# Mutations in a minibinder against molybdenum cofactor guanylyltransferase

The binder covers a surface of bacterial molybdenum cofactor guanylyltransferase built mainly from loops and short helical stretches, where exposed leucines and prolines lie among polar and charged side chains. The minibinder has 63 residues and meets this surface with two helices.

Target sequence: MSELHGLILTGGRSKRMGQDKALMRLASKTLLESTHELLQECLKSVYVSIKEDQIGEPIRSKFKLIIDDYKQSGPIAGILSAHKAHLHSAWLVVACDMPSLDKRTLTDLISQRDVSFAATAFNSPKDNLPEPLCAIYEPEILSGVLKNPNLLPSKSPRDLLLQSRVKIIEIKNPPALENTNYPRDDLSEIES

Starting binder sequence: MSERERRIREYDRLIRAAYRLGQAVPREHDARGGRSPVLAGIIEEIYAILVRLLGARRAAKRE

Co-folded model of the target and the binder:
């Protein structure tokens, strides 16, 4: 069974305000620090995905890093960079814009992991599609994209889940997946 | 609504239908012990359809 690592996607700064959402504070800690602490309670190895222009930033520098040097844009680039660095590991991927994410949600996801599926993900109650930024990606789904990038022209992790055999689980605490209005391109455009 | 927006919504509807089928057929295959060559082939074809639909939707969004 492939070892499971944590990956926190920290995103870029807001273009309007120079605001870095990962460094926003809920209390005494940044969103990034709180998210990392949470994942570290569940997983032995937790990495933070950063862009090249974030190298040397003091909060991010506290953690183990995956530098996003893949040419694709968006969240998929961070995930593929992590996979490229650790080809045989699975990745529990979280965005750091979910301030209500809790340990029970993460342990539920981990306990229901099934390596016979390409990924394990929650059904999002907002749109009944898979939640891509709190999900486990097995190495084979990511290797497939590296091998043939034309299979994922949208460069969207949700599209990757939609086109793959994914174990869908039901969220017990829906507020855990709510974000701070960080834009998630494509996610709100699929309706039924 | 523009013609482009209409086409995107049409692809979204088709994607959701194919996604629902992609959830149902593997459950039926598992209920048969995972030994139906017909259902195994259909599963593969459903995922191929989803790749094509998602690609078409992206192309429509880029117009």
């Amino acid at each position: 069974m492939s070892e499971l690592h944590g990956l926190i996607l920290t995103g870029g700064r807001s273009k309007r305000m120079g605001q870095d959402k990962a460094l926003m504070r809920l209390a005494s800690k940044t969103l990034l620090e709180s998210t990392h602490e949470l994942l570290q309670e569940c997983l032995k190895s937790v990495y933070v995905s950063i862009k090249e222009d974030q190298i040397g930033e003091p909060i991010r520098s506290k953690f183990k890093l995956i530098i996003d040097d893949y040419k694709q844009s968006g969240p998929i680039a961070g995930i593929l960079s992590a996979h490229k660095a650790h080809l045989h590991s699975a990745w529990l991927v979280v965005a750091c814009d979910m301030p209500s994410l809790d340990k029970r949600t993460l342990t539920d996801l981990i306990s229901q992991r099934d390596v016979s599926f390409a990924a394990t993900a929650f059904n999002s109650p907002k749109d009944n599609l898979p939640e891509p930024l709190c999900a486990i990606y097995e190495p084979e789904i990511l290797s497939g994209v590296l091998k043939n990038p034309n299979l994922l022209p949208s460069k969207s992790p949700r599209d990757l889940l939609l086109q793959s055999r994914v174990k869908i689980i039901e969220i017990k605490n829906p507020p855990a997946l709510e974000n701070t209005n960080y834009p998630r391109d494509d996610l709100s455009e699929i309706e039924s | 609504m523009s013609e482009r927006e209409r086409r995107i919504r049409e692809y979204d509807r088709l994607i959701r239908a194919a996604y629902r089928l992609g959830q149902a057929v593997p459950r039926e295959h598992d209920a048969r012990g995972g030994r139906s060559p017909v259902l195994a082939g259909i599963i593969e074809e459903i995922y191929a359809i989803l790749v094509r639909l998602l690609g078409a939707r992206r192309a429509a969004k880029r117009e």

All structures and effects described here are computed predictions, and none has been confirmed by experiment. Each variant is compared with the template, meaning the best design up to that point. Mutations are always in the binder, and residues numbered above 63 belong to the target.

1. What does G22L, in the first helix, do to the starting design? It is predicted to be deleterious. G22 has no stable contact with the target, and the leucine variant cannot be placed reliably, so the contacts offer no explanation.

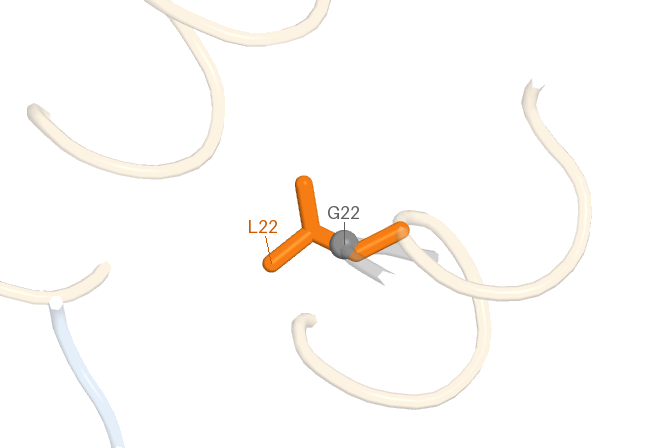
G22L is overlaid on the template's pose with no target residue near enough to draw, in a scheme where old side chains are gray, new ones orange and target residues blue. Throughout, dashed lines are the polar contacts of just the one model drawn; a bond that most other predictions lack is treated as absent in the text.

2. How do L50A and R57V fare together in the second helix? Predicted binding is reduced. In the template, L50 rests against the target's Q163 and R57 only grazes D186, while the variant has no dependable binding position. Alanine may be too small to maintain the packing, but its effect cannot be separated from that of R57V.

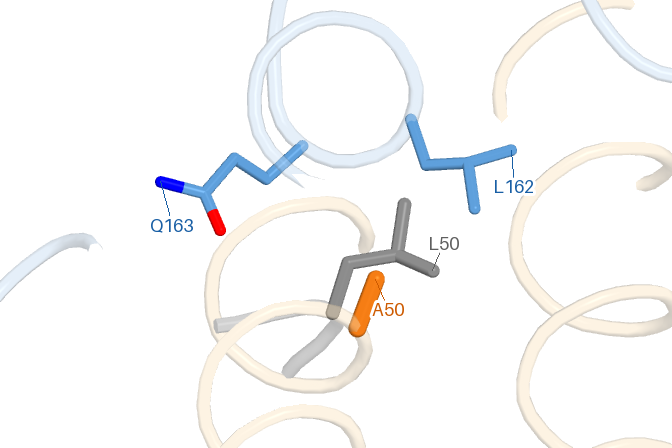
L50A is overlaid on the template's pose beside target residues L162 and Q163.

3. What follows from P26F in the first helix? Predicted affinity decreases. P26 makes only glancing contact with the target's R165. Phenylalanine offers more surface, but the variant's placement is too uncertain to show what the ring does.

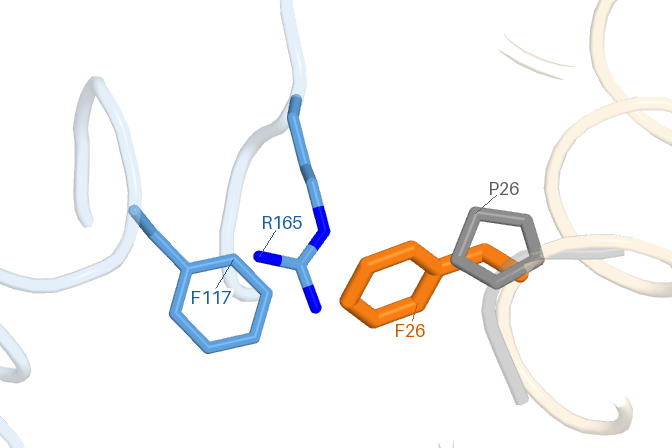
P26F is superimposed on the template's pose near target residues F117 and R165.

4. Does D12E, which lengthens an acidic side chain in the first helix, matter? The variant comes out far behind in the prediction. D12 has no consistent partner on the target, and no convincing complex emerges with glutamate, leaving this large effect unexplained.

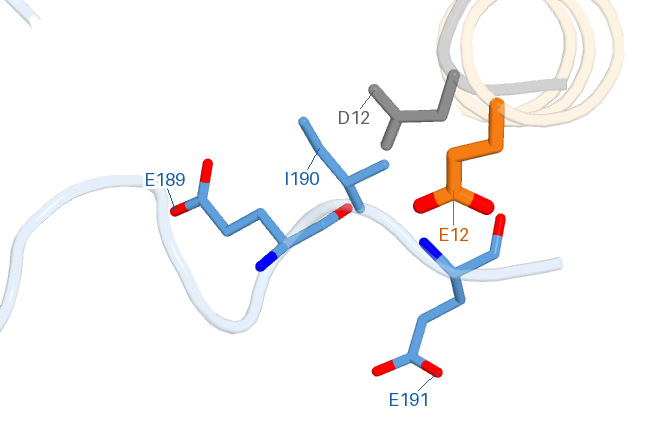
D12E is laid onto the template's pose with target residues E189, I190 and E191.

5. What happens when L50E puts a charge in the second helix? Predicted affinity is much lower. L50 lies against the target's Q163, whereas the glutamate variant finds no clear pose. A plausible reason is the cost of stripping water from a carboxylate at a position suited to nonpolar packing.

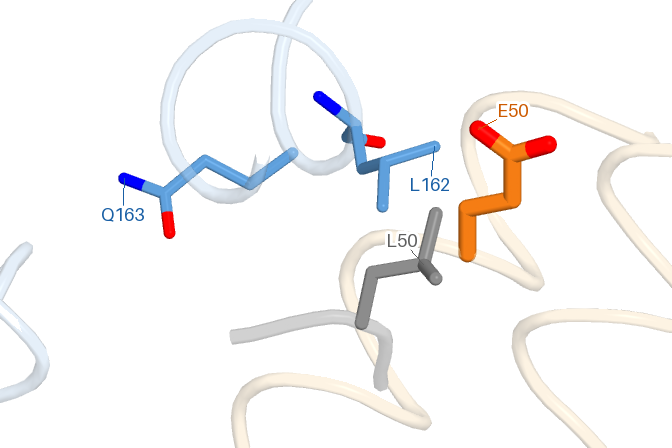
L50E is shown with target residues L162 and Q163.

6. How does the charge reversal R58E in the second helix compare? Predicted binding is greatly improved, and this variant becomes the template. R58 touches the target's S154, while E58 lies against both P153 and S154 in that loop. The gain may reflect a closer fit, or less positive charge facing a region that includes the target's R158.

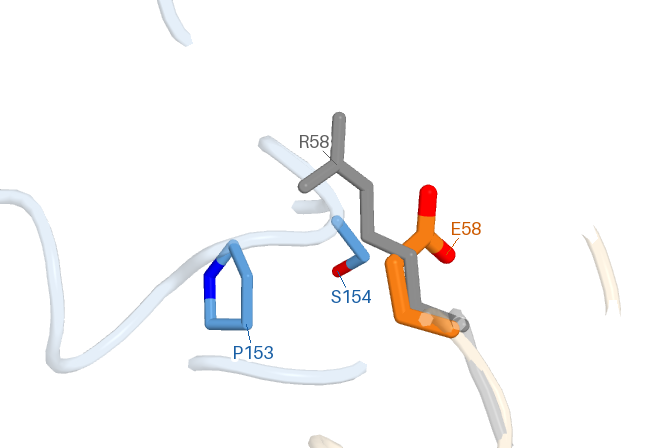
R58E appears beside target residues P153 and S154.

7. What is the combined effect of P26F, Y47R and L50I? The set is predicted to be beneficial and is carried forward. In this template P26 has no lasting contact, but F26 reaches the target's F117, pairing aromatic side chains. On the second helix, R47 keeps the tyrosine's contacts with Q163, S164 and R165, despite sharing R165's charge. I50 meets L162 where leucine met Q163. Meanwhile, the binder's L54 leaves L162 and Q163, and E58 comes near the similarly charged D159. No single mutation can take the credit, particularly as P26F alone was unfavorable in the starting design.

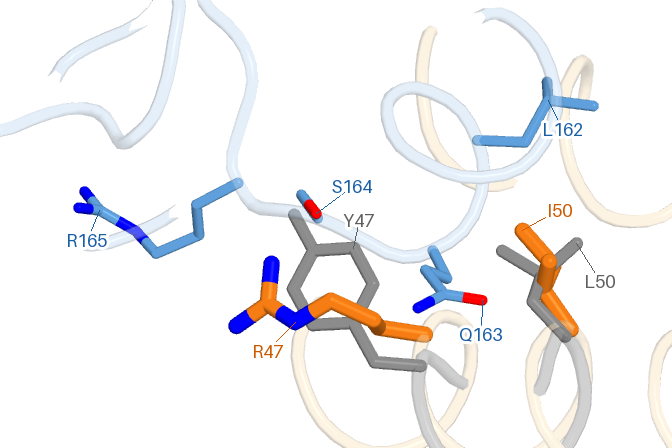
Y47R and L50I are shown with target residues L162, Q163, S164 and R165.

8. What do D12E and G22L do together on this template? Predicted affinity increases, and both are kept. Position 12 still has no stable target contact, but L22 packs against Q163, which glycine did not. The binder shifts: its Q23 gains a hydrogen bond to the backbone of S164, F26 moves from F117 to S164 and R165, and R47 gives up its packing against Q163 and S164. Each mutation was unfavorable alone in the starting design, so their value appears to depend on each other or on the intervening changes.

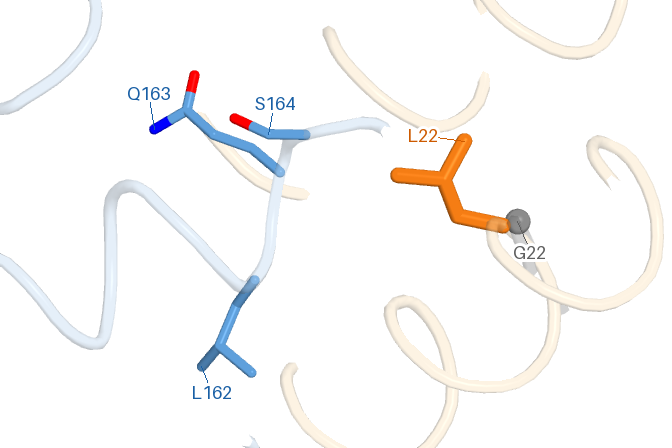
G22L is shown near target residues L162, Q163 and S164, with the old binder laid onto the new pose.

9. How does the design respond to Y19I in the first helix? Predicted binding is sharply reduced. Y19 covers a nonpolar patch formed by the target's L129, P130 and L162, and with isoleucine the binder has no reliable placement. The shorter, branched side chain probably cannot span the patch as a ring does.

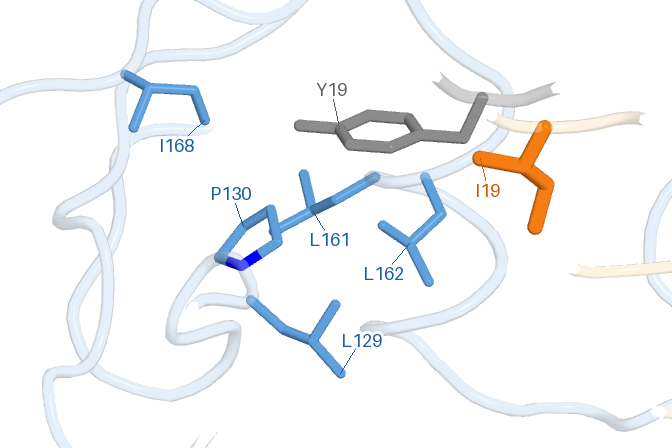
Y19I is shown among target residues L129, P130, L161, L162 and I168.

10. Where does R57T, in the second helix, stand against the template? It comes out behind in the prediction. R57 now forms a salt bridge with the target's D159, although it also sits near the positive R158. T57 makes no steady contact, and the binder's L54 and E58 both lose their packing against P153. This suggests that the salt bridge and nearby packing outweigh the repulsion.

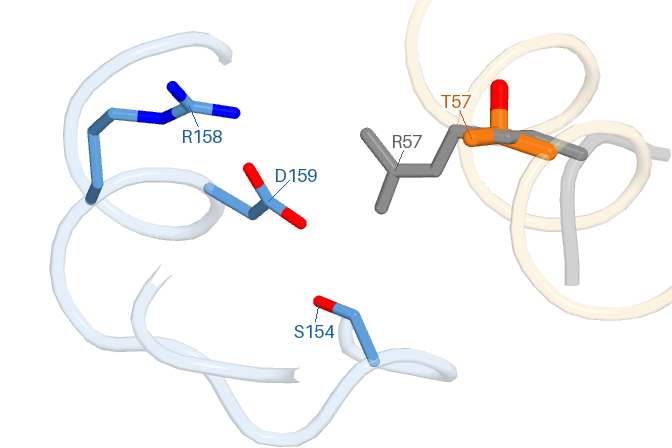
R57T appears with target residues S154, R158 and D159.

11. What does E58P do? It is predicted to be strongly deleterious. E58 rests on the target's P153 and S154, while P58 engages neither. The pose shifts, bringing the binder's I50 onto L162, and V51 and L54 onto Q163. In the first helix, L22 loses Q163, and Q23 and F26 lose S164. Proline lacks a backbone amide hydrogen and may distort the second helix enough to reposition the binder.

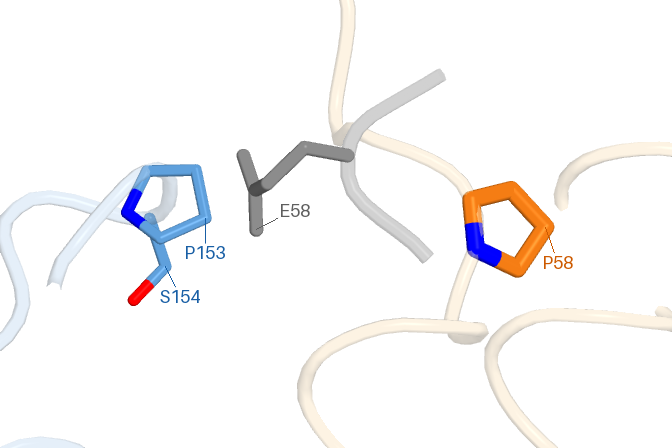
E58P is shown beside target residues P153 and S154.

12. How do Y19F, I50H and E58S perform as a set? Predicted affinity decreases steeply. F19 retains the tyrosine's contacts and adds the target's I168. H50 keeps the isoleucine's contact with Q163, packs against L162 and hydrogen bonds to that leucine's backbone. S58, however, loses P153 and only brushes S154. The lost loop packing or the burial of a polar histidine could be responsible, though neither is isolated. Added contacts evidently do not guarantee a better prediction.

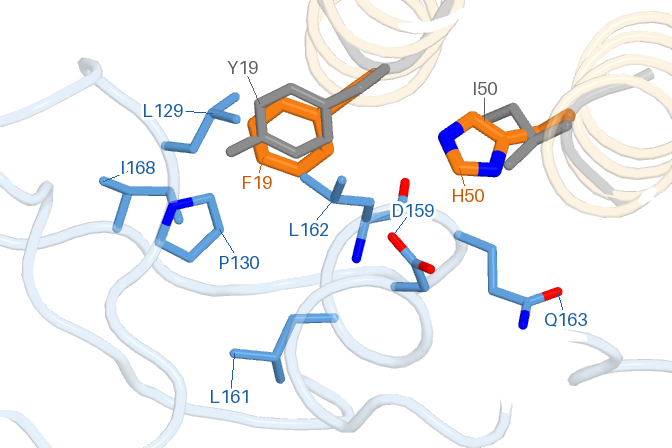
Y19F and I50H are shown with target residues including L129, P130, L162, Q163 and I168.

13. What results from Q23L, L54T and G55F? Predicted affinity is lower. L23 trades the glutamine's hydrogen bond to the target's S164 backbone for packing against N123 and I168. In the second helix, T54 hydrogen bonds to Q163 in place of the leucine's packing against P153 and D159. F55 covers L151 and P153, where glycine scarcely reached P153. As the binder shifts, Y19 gains N123 and N128, L22 loses Q163, and F26 leaves S164 and R165 for F117. The new arrangement seems not to repay what it displaces.

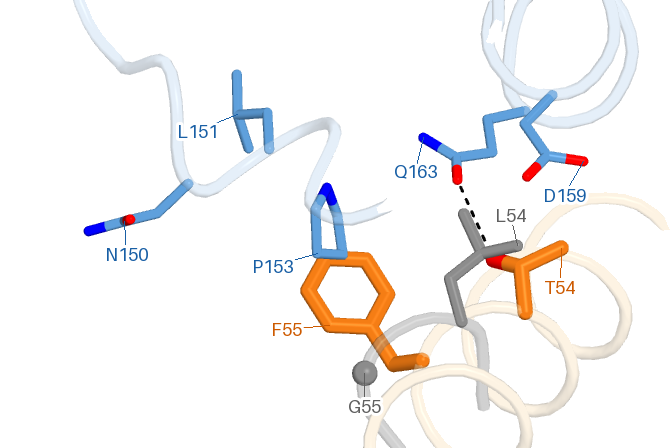
L54T and G55F appear with target residues N150, L151, P153, D159 and Q163.

14. What is the effect of the aromatic mutations F26W, V51W and E58F? The variant falls far behind in the prediction. Each ring packs where its predecessor did: W26 on the target's S164 and R165, W51 on L151, and F58 on P153 and S154. The binder's L54 loses P153. The extra bulk finds no new partners and may crowd that loop, although losing the charge at position 58 could also matter.

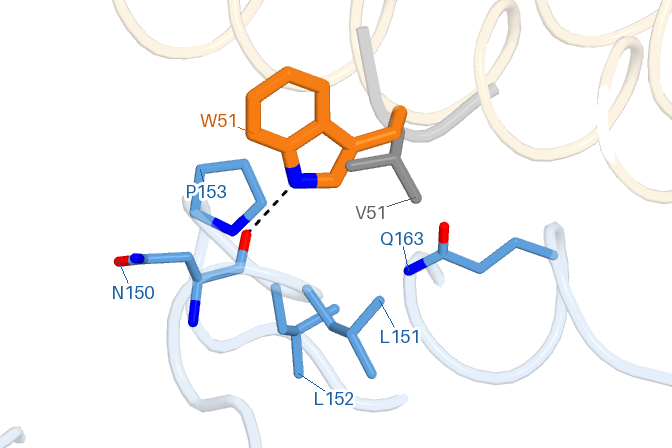
V51W is shown with target residues N150, L151, L152, P153 and Q163.

15. How does a variant with R16M, R47P and E58M compare? Predicted binding is greatly reduced. In the first helix, M16 keeps the arginine's contact with the target's L129 and removes a positive charge near R158. M58 still lies on P153 and S154. P47, though, only skims Q163, whose backbone accepted a hydrogen bond from R47. The binder's L22, F26 and V51 lose Q163, S164 and L151, respectively. A proline within the helix is a likely cause, but the other mutations may contribute.

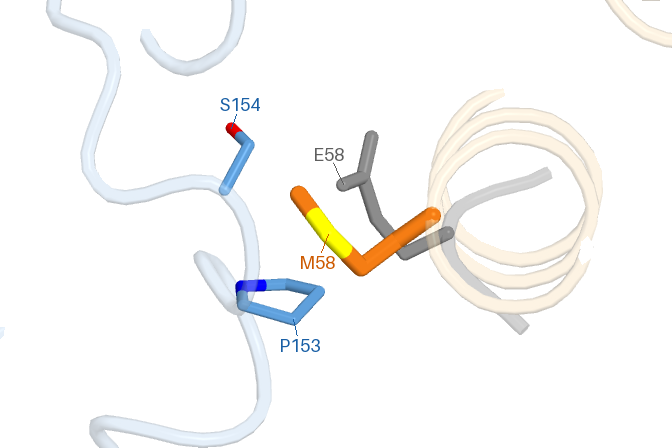
E58M appears beside target residues P153 and S154.

The best design overall is variant 8, which carries D12E, G22L, P26F, Y47R, L50I and R58E. It comes out far ahead of the starting design in the prediction, and its interface is modelled with confidence.

Final binder sequence: MSERERRIREYERLIRAAYRLLQAVFREHDARGGRSPVLAGIIEEIRAIIVRLLGAREAAKRE

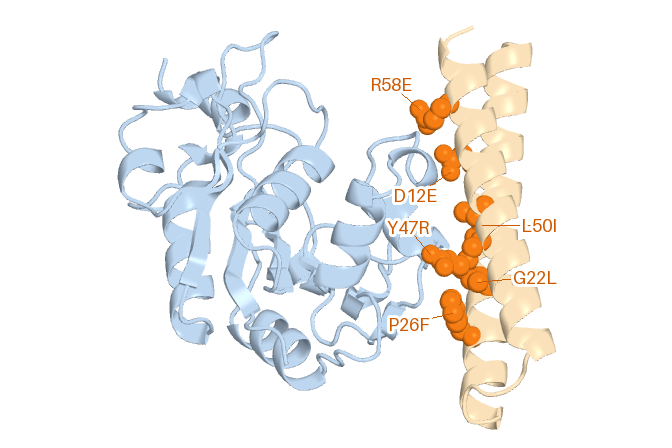
The whole final complex is shown with the target pale blue, the binder pale orange and side chains that differ from the start as orange spheres.

On the binder's first helix, the predictions favor an aromatic ring at position 19, where tyrosine covers the target's L129, P130 and L162, with R16 also resting on L129. The target's Q163 to R165 loop is met by a mixture of side chains. L22 and F26 supply packing, Q23 donates a hydrogen bond to the S164 backbone, and D30 forms a salt bridge with R165. L22 and F26 are favored only in combination with other mutations.

On the second helix, the favored design has R47 hydrogen bonding to the Q163 backbone and medium-sized nonpolar residues at 50, 51 and 54, which contact Q163, L151, and P153 with D159, respectively. Arginine at 57 pairs with D159, and glutamate at 58, against P153 and S154, gives the clearest predicted gain from a single mutation. The predictions argue against proline in this helix, an acid at 50, arginine at 58 and loss of the ring at 19. They also give no support to adding bulk that reaches no new part of the target.